Client: The target is holo-[acyl-carrier-protein] synthase: MIVGVGIDVVDVARFMATIERVPALRTRLFTPDERDLPDASLAARFAAKEAIAKALGAPPGMSWQDATVRRVVGAQPVVEMTGTVLARARELGVDRFHLSISHDAGIASAMVVAERD

The starting minibinder is: DYSELLSEDQIEEAEVFFELTFPSEERARRVMTRFLRNVARDDKKPLSDDQAFDIANRIIRRVKQ

Folding the sequences together gives this model.
Amino acid sequence: MIVGVGIDVVDVARFMATIERVPALRTRLFTPDERDLPDASLAARFAAKEAIAKALGAPPGMSWQDATVRRVVGAQPVVEMTGTVLARARELGVDRFHLSISHDAGIASAMVVAERD
Amino acid sequence: DYSELLSEDQIEEAEVFFELTFPSEERARRVMTRFLRNVARDDKKPLSDDQAFDIANRIIRRVKQ
């Protein structure tokens, strides 16, 4: 059963310019494992985290640090949940996420489907 | 009055972060409220949902002027 869906689109250049103006945003939005990724990959991670939040009903208390997007060559990206994100997923009975990420033409996009049984 | 709840540096950070919410007003309100909740929690001075929402709306109005 689909619990929620989310999509988000990010202008890569604008995103990176914003992060460069306020370096503290990098540490607020990304886990240590994510922070050294290339610009397009960071923008895609932000798009994914926003899509995850939308799929979970966009509650205001969720931390960007509590969702990590992991990518293995040859496999679809996966979401690791902790803390505020995991708690919200449990409230909704969500036990599975499907995540797709794309970037082209200066745009990073992400789509998320949240499911339960 | 949010000057007792957030520092000038936190307000400026939020104003820059607002650029990531373009172009949707719905996105701006949602993401800014979430951002302010996170910033305040990290500072160990948590905001309520209503406080964060009100501050988010005030910042959005100021930046859009």

Consultant: All structures and outcomes here are computed predictions, untested by experiment.

Client: What does Arg34→Glu do to the binder?

Consultant: It is predicted to destabilize the complex. Arg34 forms a salt bridge with target Glu50, hydrogen-bonds to the Met62 backbone and rests against Pro60, Met62 and Trp64. The mutant has no reliable placement, but glutamate would plausibly repel Glu50. The starting design remains the template, our best so far.

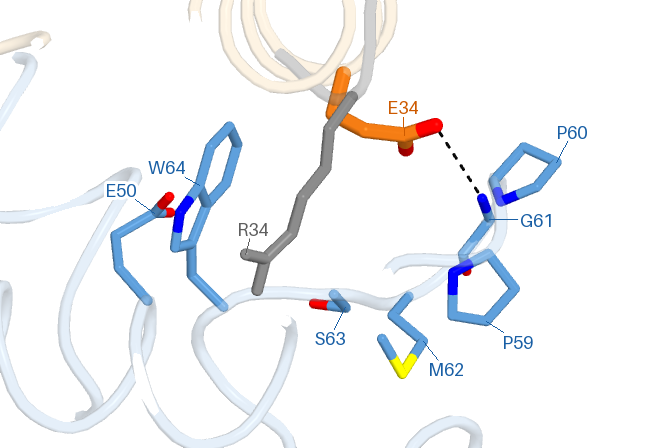
Arg34→Glu near target Glu50, Met62 and Trp64, with the old side chain gray, the new one orange and target residues blue. Only one of the repeated predictions is pictured each time, with dashes for its possible hydrogen bonds; the text goes by what most predictions agree on, which may be fewer bonds.

Client: What about Asn38→Trp with Asp42→Tyr?

Consultant: That mutant ranks worse. Asn38 hydrogen-bonds to the target's Met62 backbone and touches Ser63 and Trp64, while Asp42 pairs with target Arg28. Bulky aromatics probably disrupt these polar links, though the pose is uncertain and neither swap can be blamed alone.

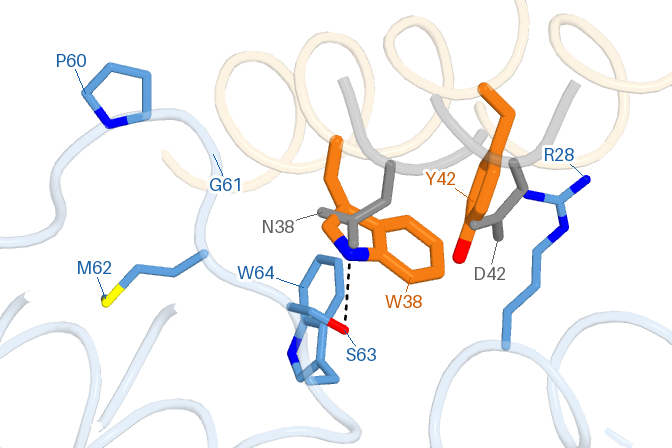
Asn38→Trp and Asp42→Tyr with target Arg28, Met62, Ser63 and Trp64.

Client: And Leu20→Glu?

Consultant: A weaker binder is expected. Leu20, on the first helix, nestles against target Phe15, Thr18 and Phe46. No dependable pose emerges, but burying a charge in that largely nonpolar patch is likely costly.

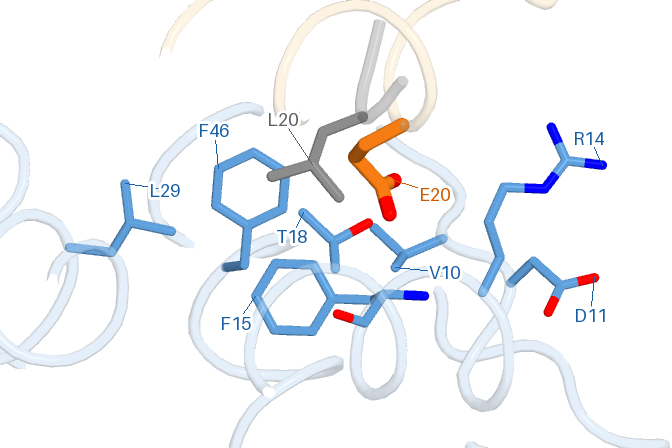
Leu20→Glu with target Phe15, Thr18 and Phe46.

Client: How does Glu13→Val with Leu20→Gln fare?

Consultant: It ranks worse than the template. Glu13 lies against target Val22, Leu25 and Arg28, making a salt bridge to the arginine that valine cannot form. Glutamine brings a polar amide to Leu20's greasy site. Either change could matter, and the mutant's own contacts are unresolved.

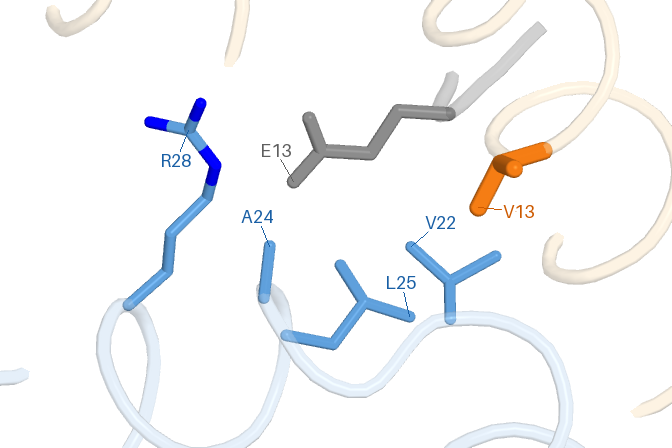
Glu13→Val laid onto the template's pose, with target Val22, Ala24, Leu25 and Arg28.

Client: What happens with Arg58→Ala?

Consultant: The ranking is essentially unchanged, so the template stays. Neither side chain at this third-helix position keeps contact with the target, which probably explains the indifference.

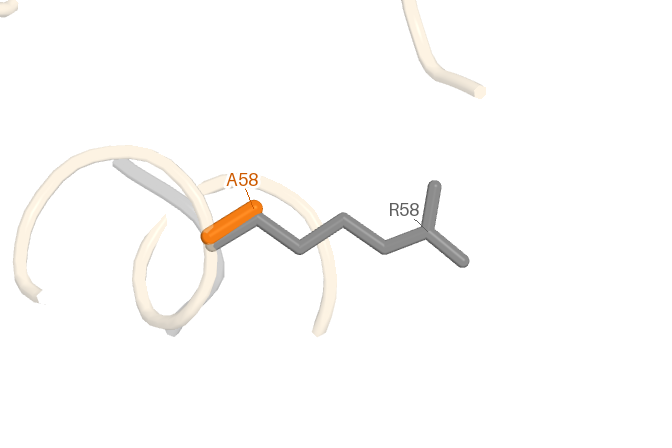
Arg58→Ala, with no target residue near enough to draw.

Client: What about Phe17→Ile?

Consultant: This swap is predicted to stabilize the complex and enters the template. Local contacts don't explain why: phenylalanine reaches target Leu25, Leu29, Phe46 and Trp64, whereas isoleucine only grazes Leu25. Elsewhere, binder Phe22 gains a backbone hydrogen bond to target Arg14 and binder Thr33 meets target Pro60, while binder Glu13 loses packing. The binder may be settling differently.

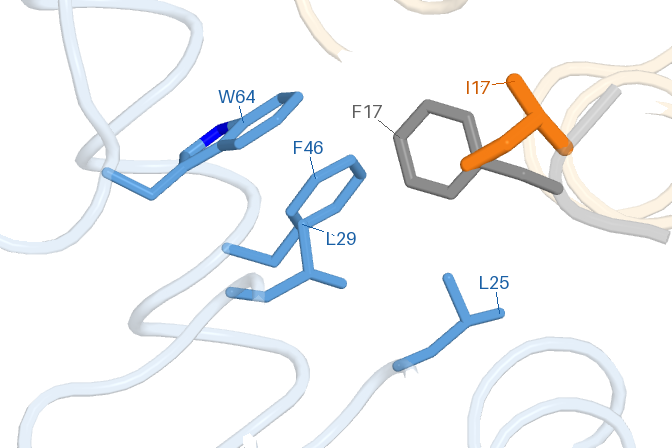
Phe17→Ile with target Leu25, Leu29, Phe46 and Trp64.

Client: And Phe22→Ile with Phe35→Trp?

Consultant: The pair is expected to give a weaker binder. Position 22 keeps its backbone bond to target Arg14. Phe35 touches target Arg28 and Trp64, and tryptophan adds Val22, Ala24 and Leu25. However, the binder loses Glu13's salt bridge to Arg28, Val16's contact with Thr18 and Val31's with Trp64. The larger ring may gain its contacts at its neighbors' expense.

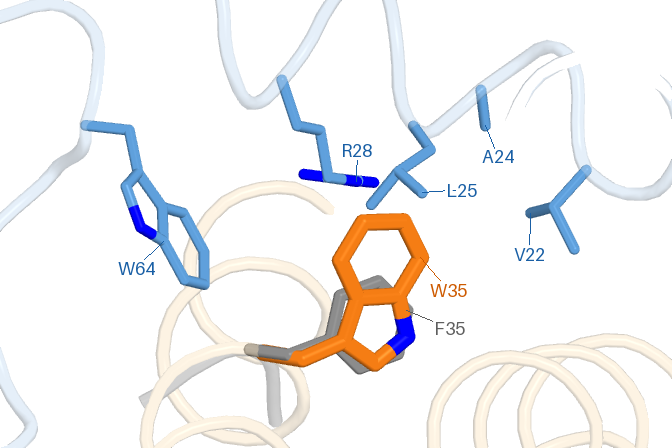
Phe35→Trp with target Val22, Ala24, Leu25, Arg28 and Trp64.

Client: What comes of Gln10→Glu with Ile17→Phe?

Consultant: It ranks worse, so the template keeps Ile17. Position 10 only brushes target Arg28 either way. Phe17 recovers its hydrophobic partners, but the binder loses Phe22's bond to Arg14, Leu20's contact with Phe46 and Arg30's salt bridge to Glu50. Binder Arg27 pairs with target Glu50 instead, close to the positive Lys54. These shifts may outweigh the restored packing.

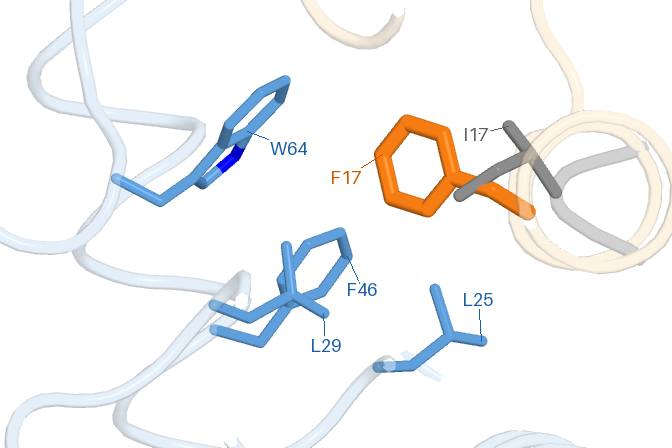
Ile17→Phe with target Leu25, Leu29, Phe46 and Trp64.

Client: How about Glu19→Val?

Consultant: The prediction is a less stable complex. Glu19 forms a salt bridge with target Arg21, while valine merely skims Arg14 and Arg21. A short hydrocarbon seems to offer these arginines little, despite some added packing elsewhere.

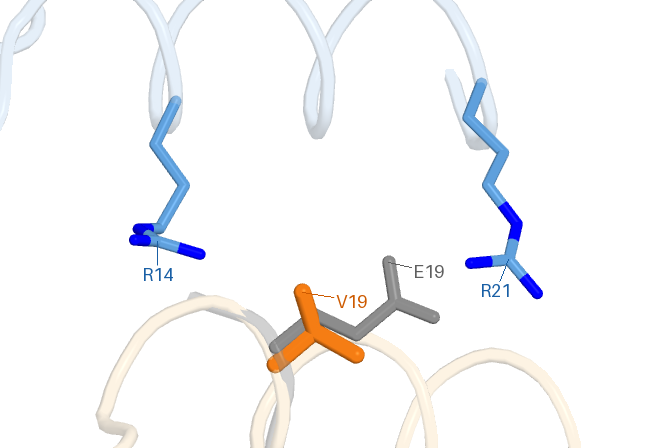
Glu19→Val with target Arg14 and Arg21.

Client: What do Phe22→Ser and Arg37→Leu do together?

Consultant: They rank better, and both join the template. Ser22 keeps the backbone bond to target Arg14, which needs no aromatic ring. Arg37 rests on target Pro60, and leucine extends that contact to Gly61. A nonpolar side chain may suit this loop, but some packing disappears elsewhere and the swaps' contributions cannot be separated.

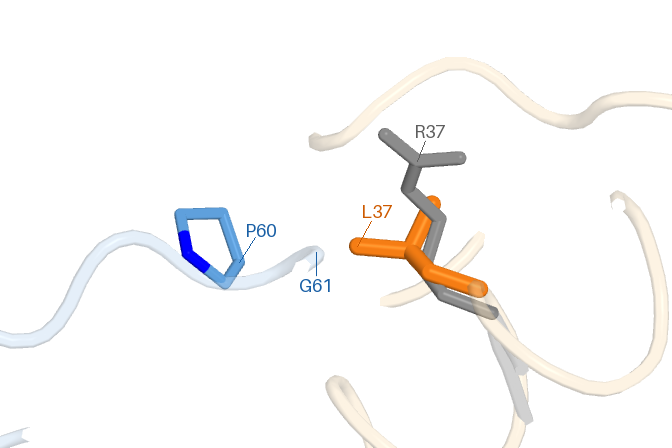
Arg37→Leu with target Pro60 and Gly61.

Client: And Ile17→Phe with Val31→Thr?

Consultant: This mutant is expected to be a stronger binder and becomes the template. Ile17 touches only target Leu25, and phenylalanine adds Leu29, Phe46 and Trp64. Val31 leans on target Trp64, whereas threonine just grazes it and Glu50. Binder Phe35 and Asn38 gain packing on Leu25 and Trp64 respectively, although binder Arg27 and Asp42 lose salt bridges. Since Ile17→Phe also appears in a mutant that ranks worse, its value may depend on the surrounding residues, or the partner swaps may decide the results.

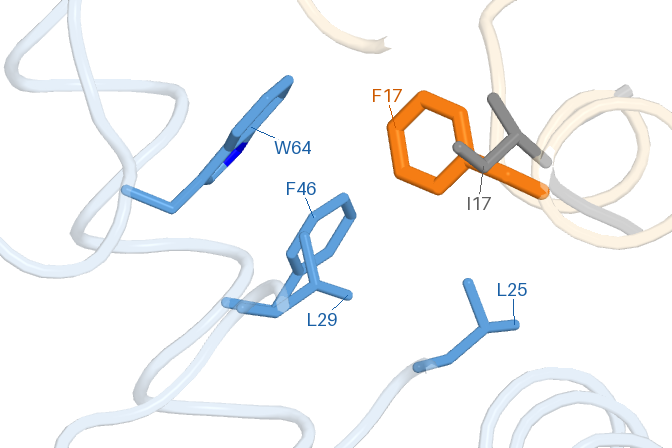
Ile17→Phe among target Leu25, Leu29, Phe46 and Trp64.

Client: What about Phe17→Leu with Arg34→Phe?

Consultant: That is predicted to destabilize the complex severely. Leucine offers the target's hydrophobic patch less surface than Phe17, and phenylalanine cannot reproduce Arg34's polar links to target Glu50 and Met62. Without a trustworthy pose, these remain chemical inferences.

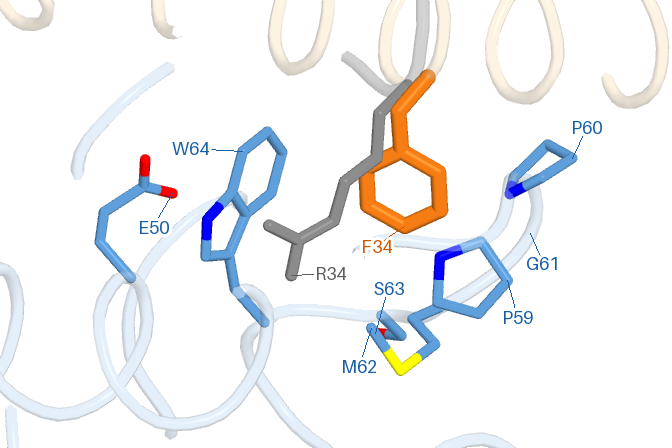
Arg34→Phe with target Glu50, Pro60, Met62 and Trp64.

Client: How does Glu12→Val with Phe35→Thr turn out?

Consultant: It ranks far worse. In the template, Glu12 touches target Val22, and Phe35 sits against target Leu25, Arg28 and Trp64. The mutant cannot be placed reliably. Small, polar threonine might leave a hollow where the ring fits, though the swap at position 12 could contribute.

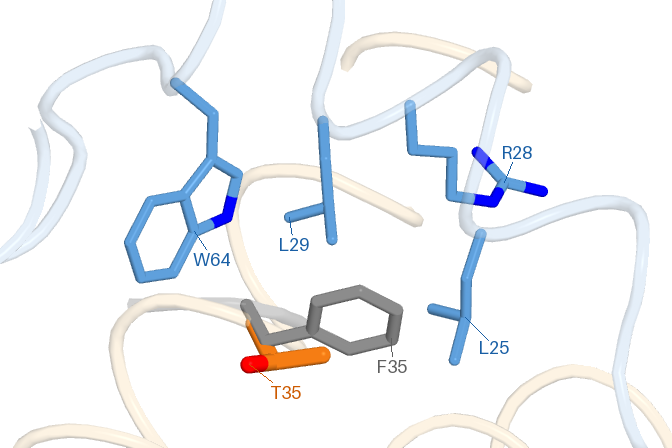
Phe35→Thr with target Leu25, Arg28, Leu29 and Trp64.

Client: And Ser7→Thr with Glu12→Tyr?

Consultant: The expectation is a weaker binder. Position 7 has no lasting target contact in either form, and tyrosine touches target Val22 just as glutamate does. The contacts leave this result unexplained.

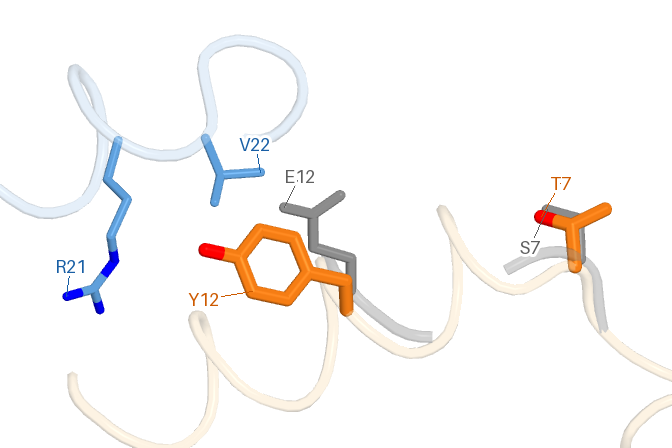
Glu12→Tyr and Ser7→Thr with target Arg21 and Val22.

Client: What is the effect of Arg27→Glu with Arg62→Lys?

Consultant: They are predicted to stabilize the complex, and both carry forward. Arg27 sits near target Lys54, positive beside positive, while glutamate has no persistent target contact. Position 62 stays out of the interface, and binder Glu12 loses its contact with target Val22. Relief of repulsion is a plausible reason, though neither swap is tested alone.

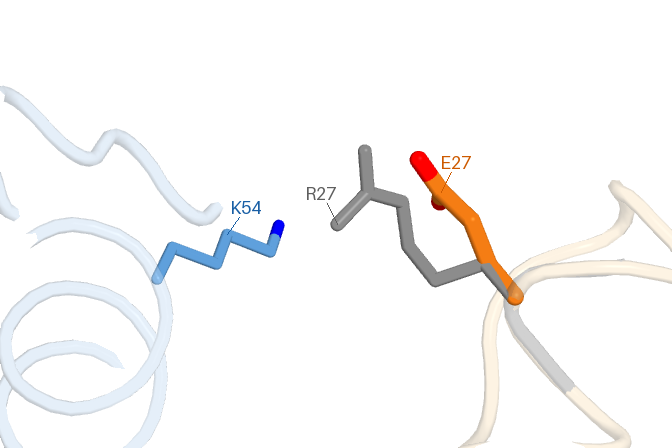
Arg27→Glu with target Lys54.

Client: What about Glu19→Asn with Leu37→Val?

Consultant: This mutant ranks better and takes over as the template. Position 19 trades its salt bridge with target Arg21 for a backbone hydrogen bond to Arg14, while valine preserves leucine's contact with target Pro60. Binder Glu12 and Asp49 gain contacts with target Val22 and Pro60 respectively. The new hydrogen bond may supply compensation that Glu19→Val lacks, but the credit belongs to the pair.

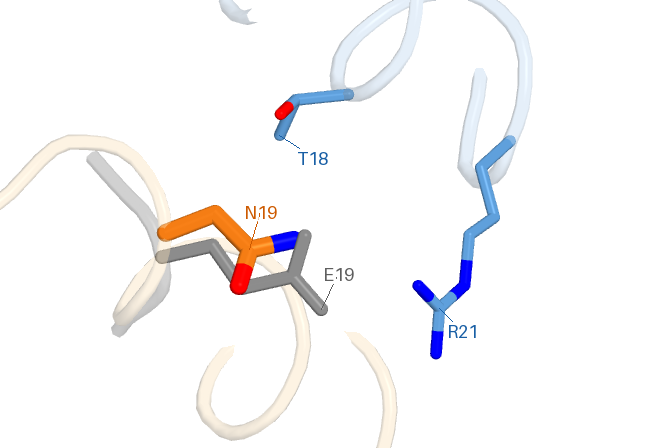
Glu19→Asn with target Thr18 and Arg21.

Client: And Arg34→Leu with Asp49→Met?

Consultant: It is expected to be a much weaker binder. Leucine keeps the contact with target Pro60 but gives up the Glu50 salt bridge, the Met62 hydrogen bond and packing against Met62 and Trp64. Binder Phe35 also parts from Trp64. Position 49 touches Pro60 either way, so losing the arginine is the likelier cause.

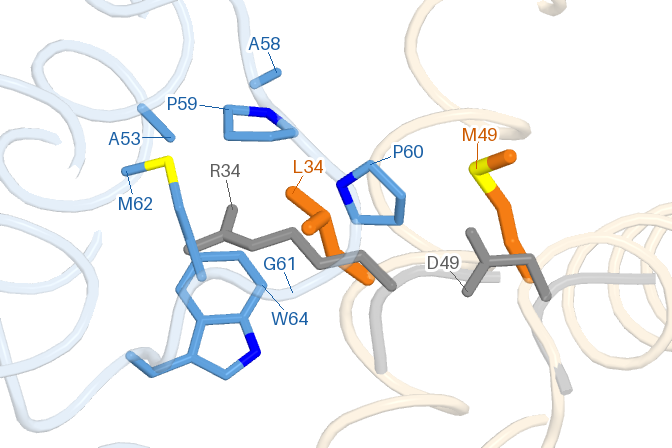
Arg34→Leu and Asp49→Met with target Pro60, Met62 and Trp64.

Client: Which design is best overall?

Consultant: The template carrying Glu19→Asn, Phe22→Ser, Arg27→Glu, Val31→Thr, Arg37→Val and Arg62→Lys, with Phe17 restored. It ranks far better than the start, and its interface is predicted with confidence. Its sequence is: DYSELLSEDQIEEAEVFFNLTSPSEEEARRTMTRFLVNVARDDKKPLSDDQAFDIANRIIRKVKQ

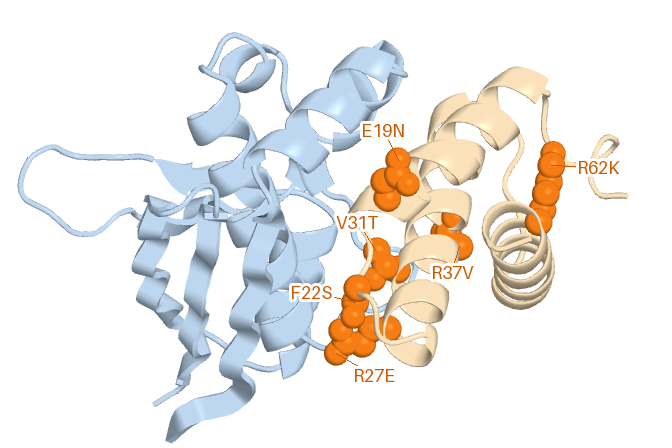
The whole final complex, with the target pale blue, the binder pale orange and side chains that differ from the start as orange spheres.

Client: So what does this target want from a binder?

Consultant: The predictions favor a hydrophobic center on the first two helices. Binder Val16, Phe17, Leu20 and Phe35 cover a target surface that includes Phe15, Val22, Leu25, Leu29, Phe46 and Trp64. Position 17 accepts phenylalanine or isoleucine depending on context, while leucine at 20 and phenylalanine at 35 appear worth keeping.

Around that center, they favor specific polar partners. Arginine at 34 links target Glu50 to the Met62 backbone, and every mutant lacking it ranks worse. Binder Asn38 and Arg41 hydrogen-bond to the same target loop, with a modest aliphatic residue at 37 resting on its Pro60. Acidic binder residues, Glu13 and Asp43, pair with target Arg28, and a polar residue at 19 suits target Arg14 or Arg21.

They disfavor charge or polarity at 20, valine at 19, bulky aromatics at 38 and 42 together, and probably a positive residue at 27 beside target Lys54. Preferences drawn from paired swaps are less certain, and extra contacts alone do not guarantee stronger predicted binding.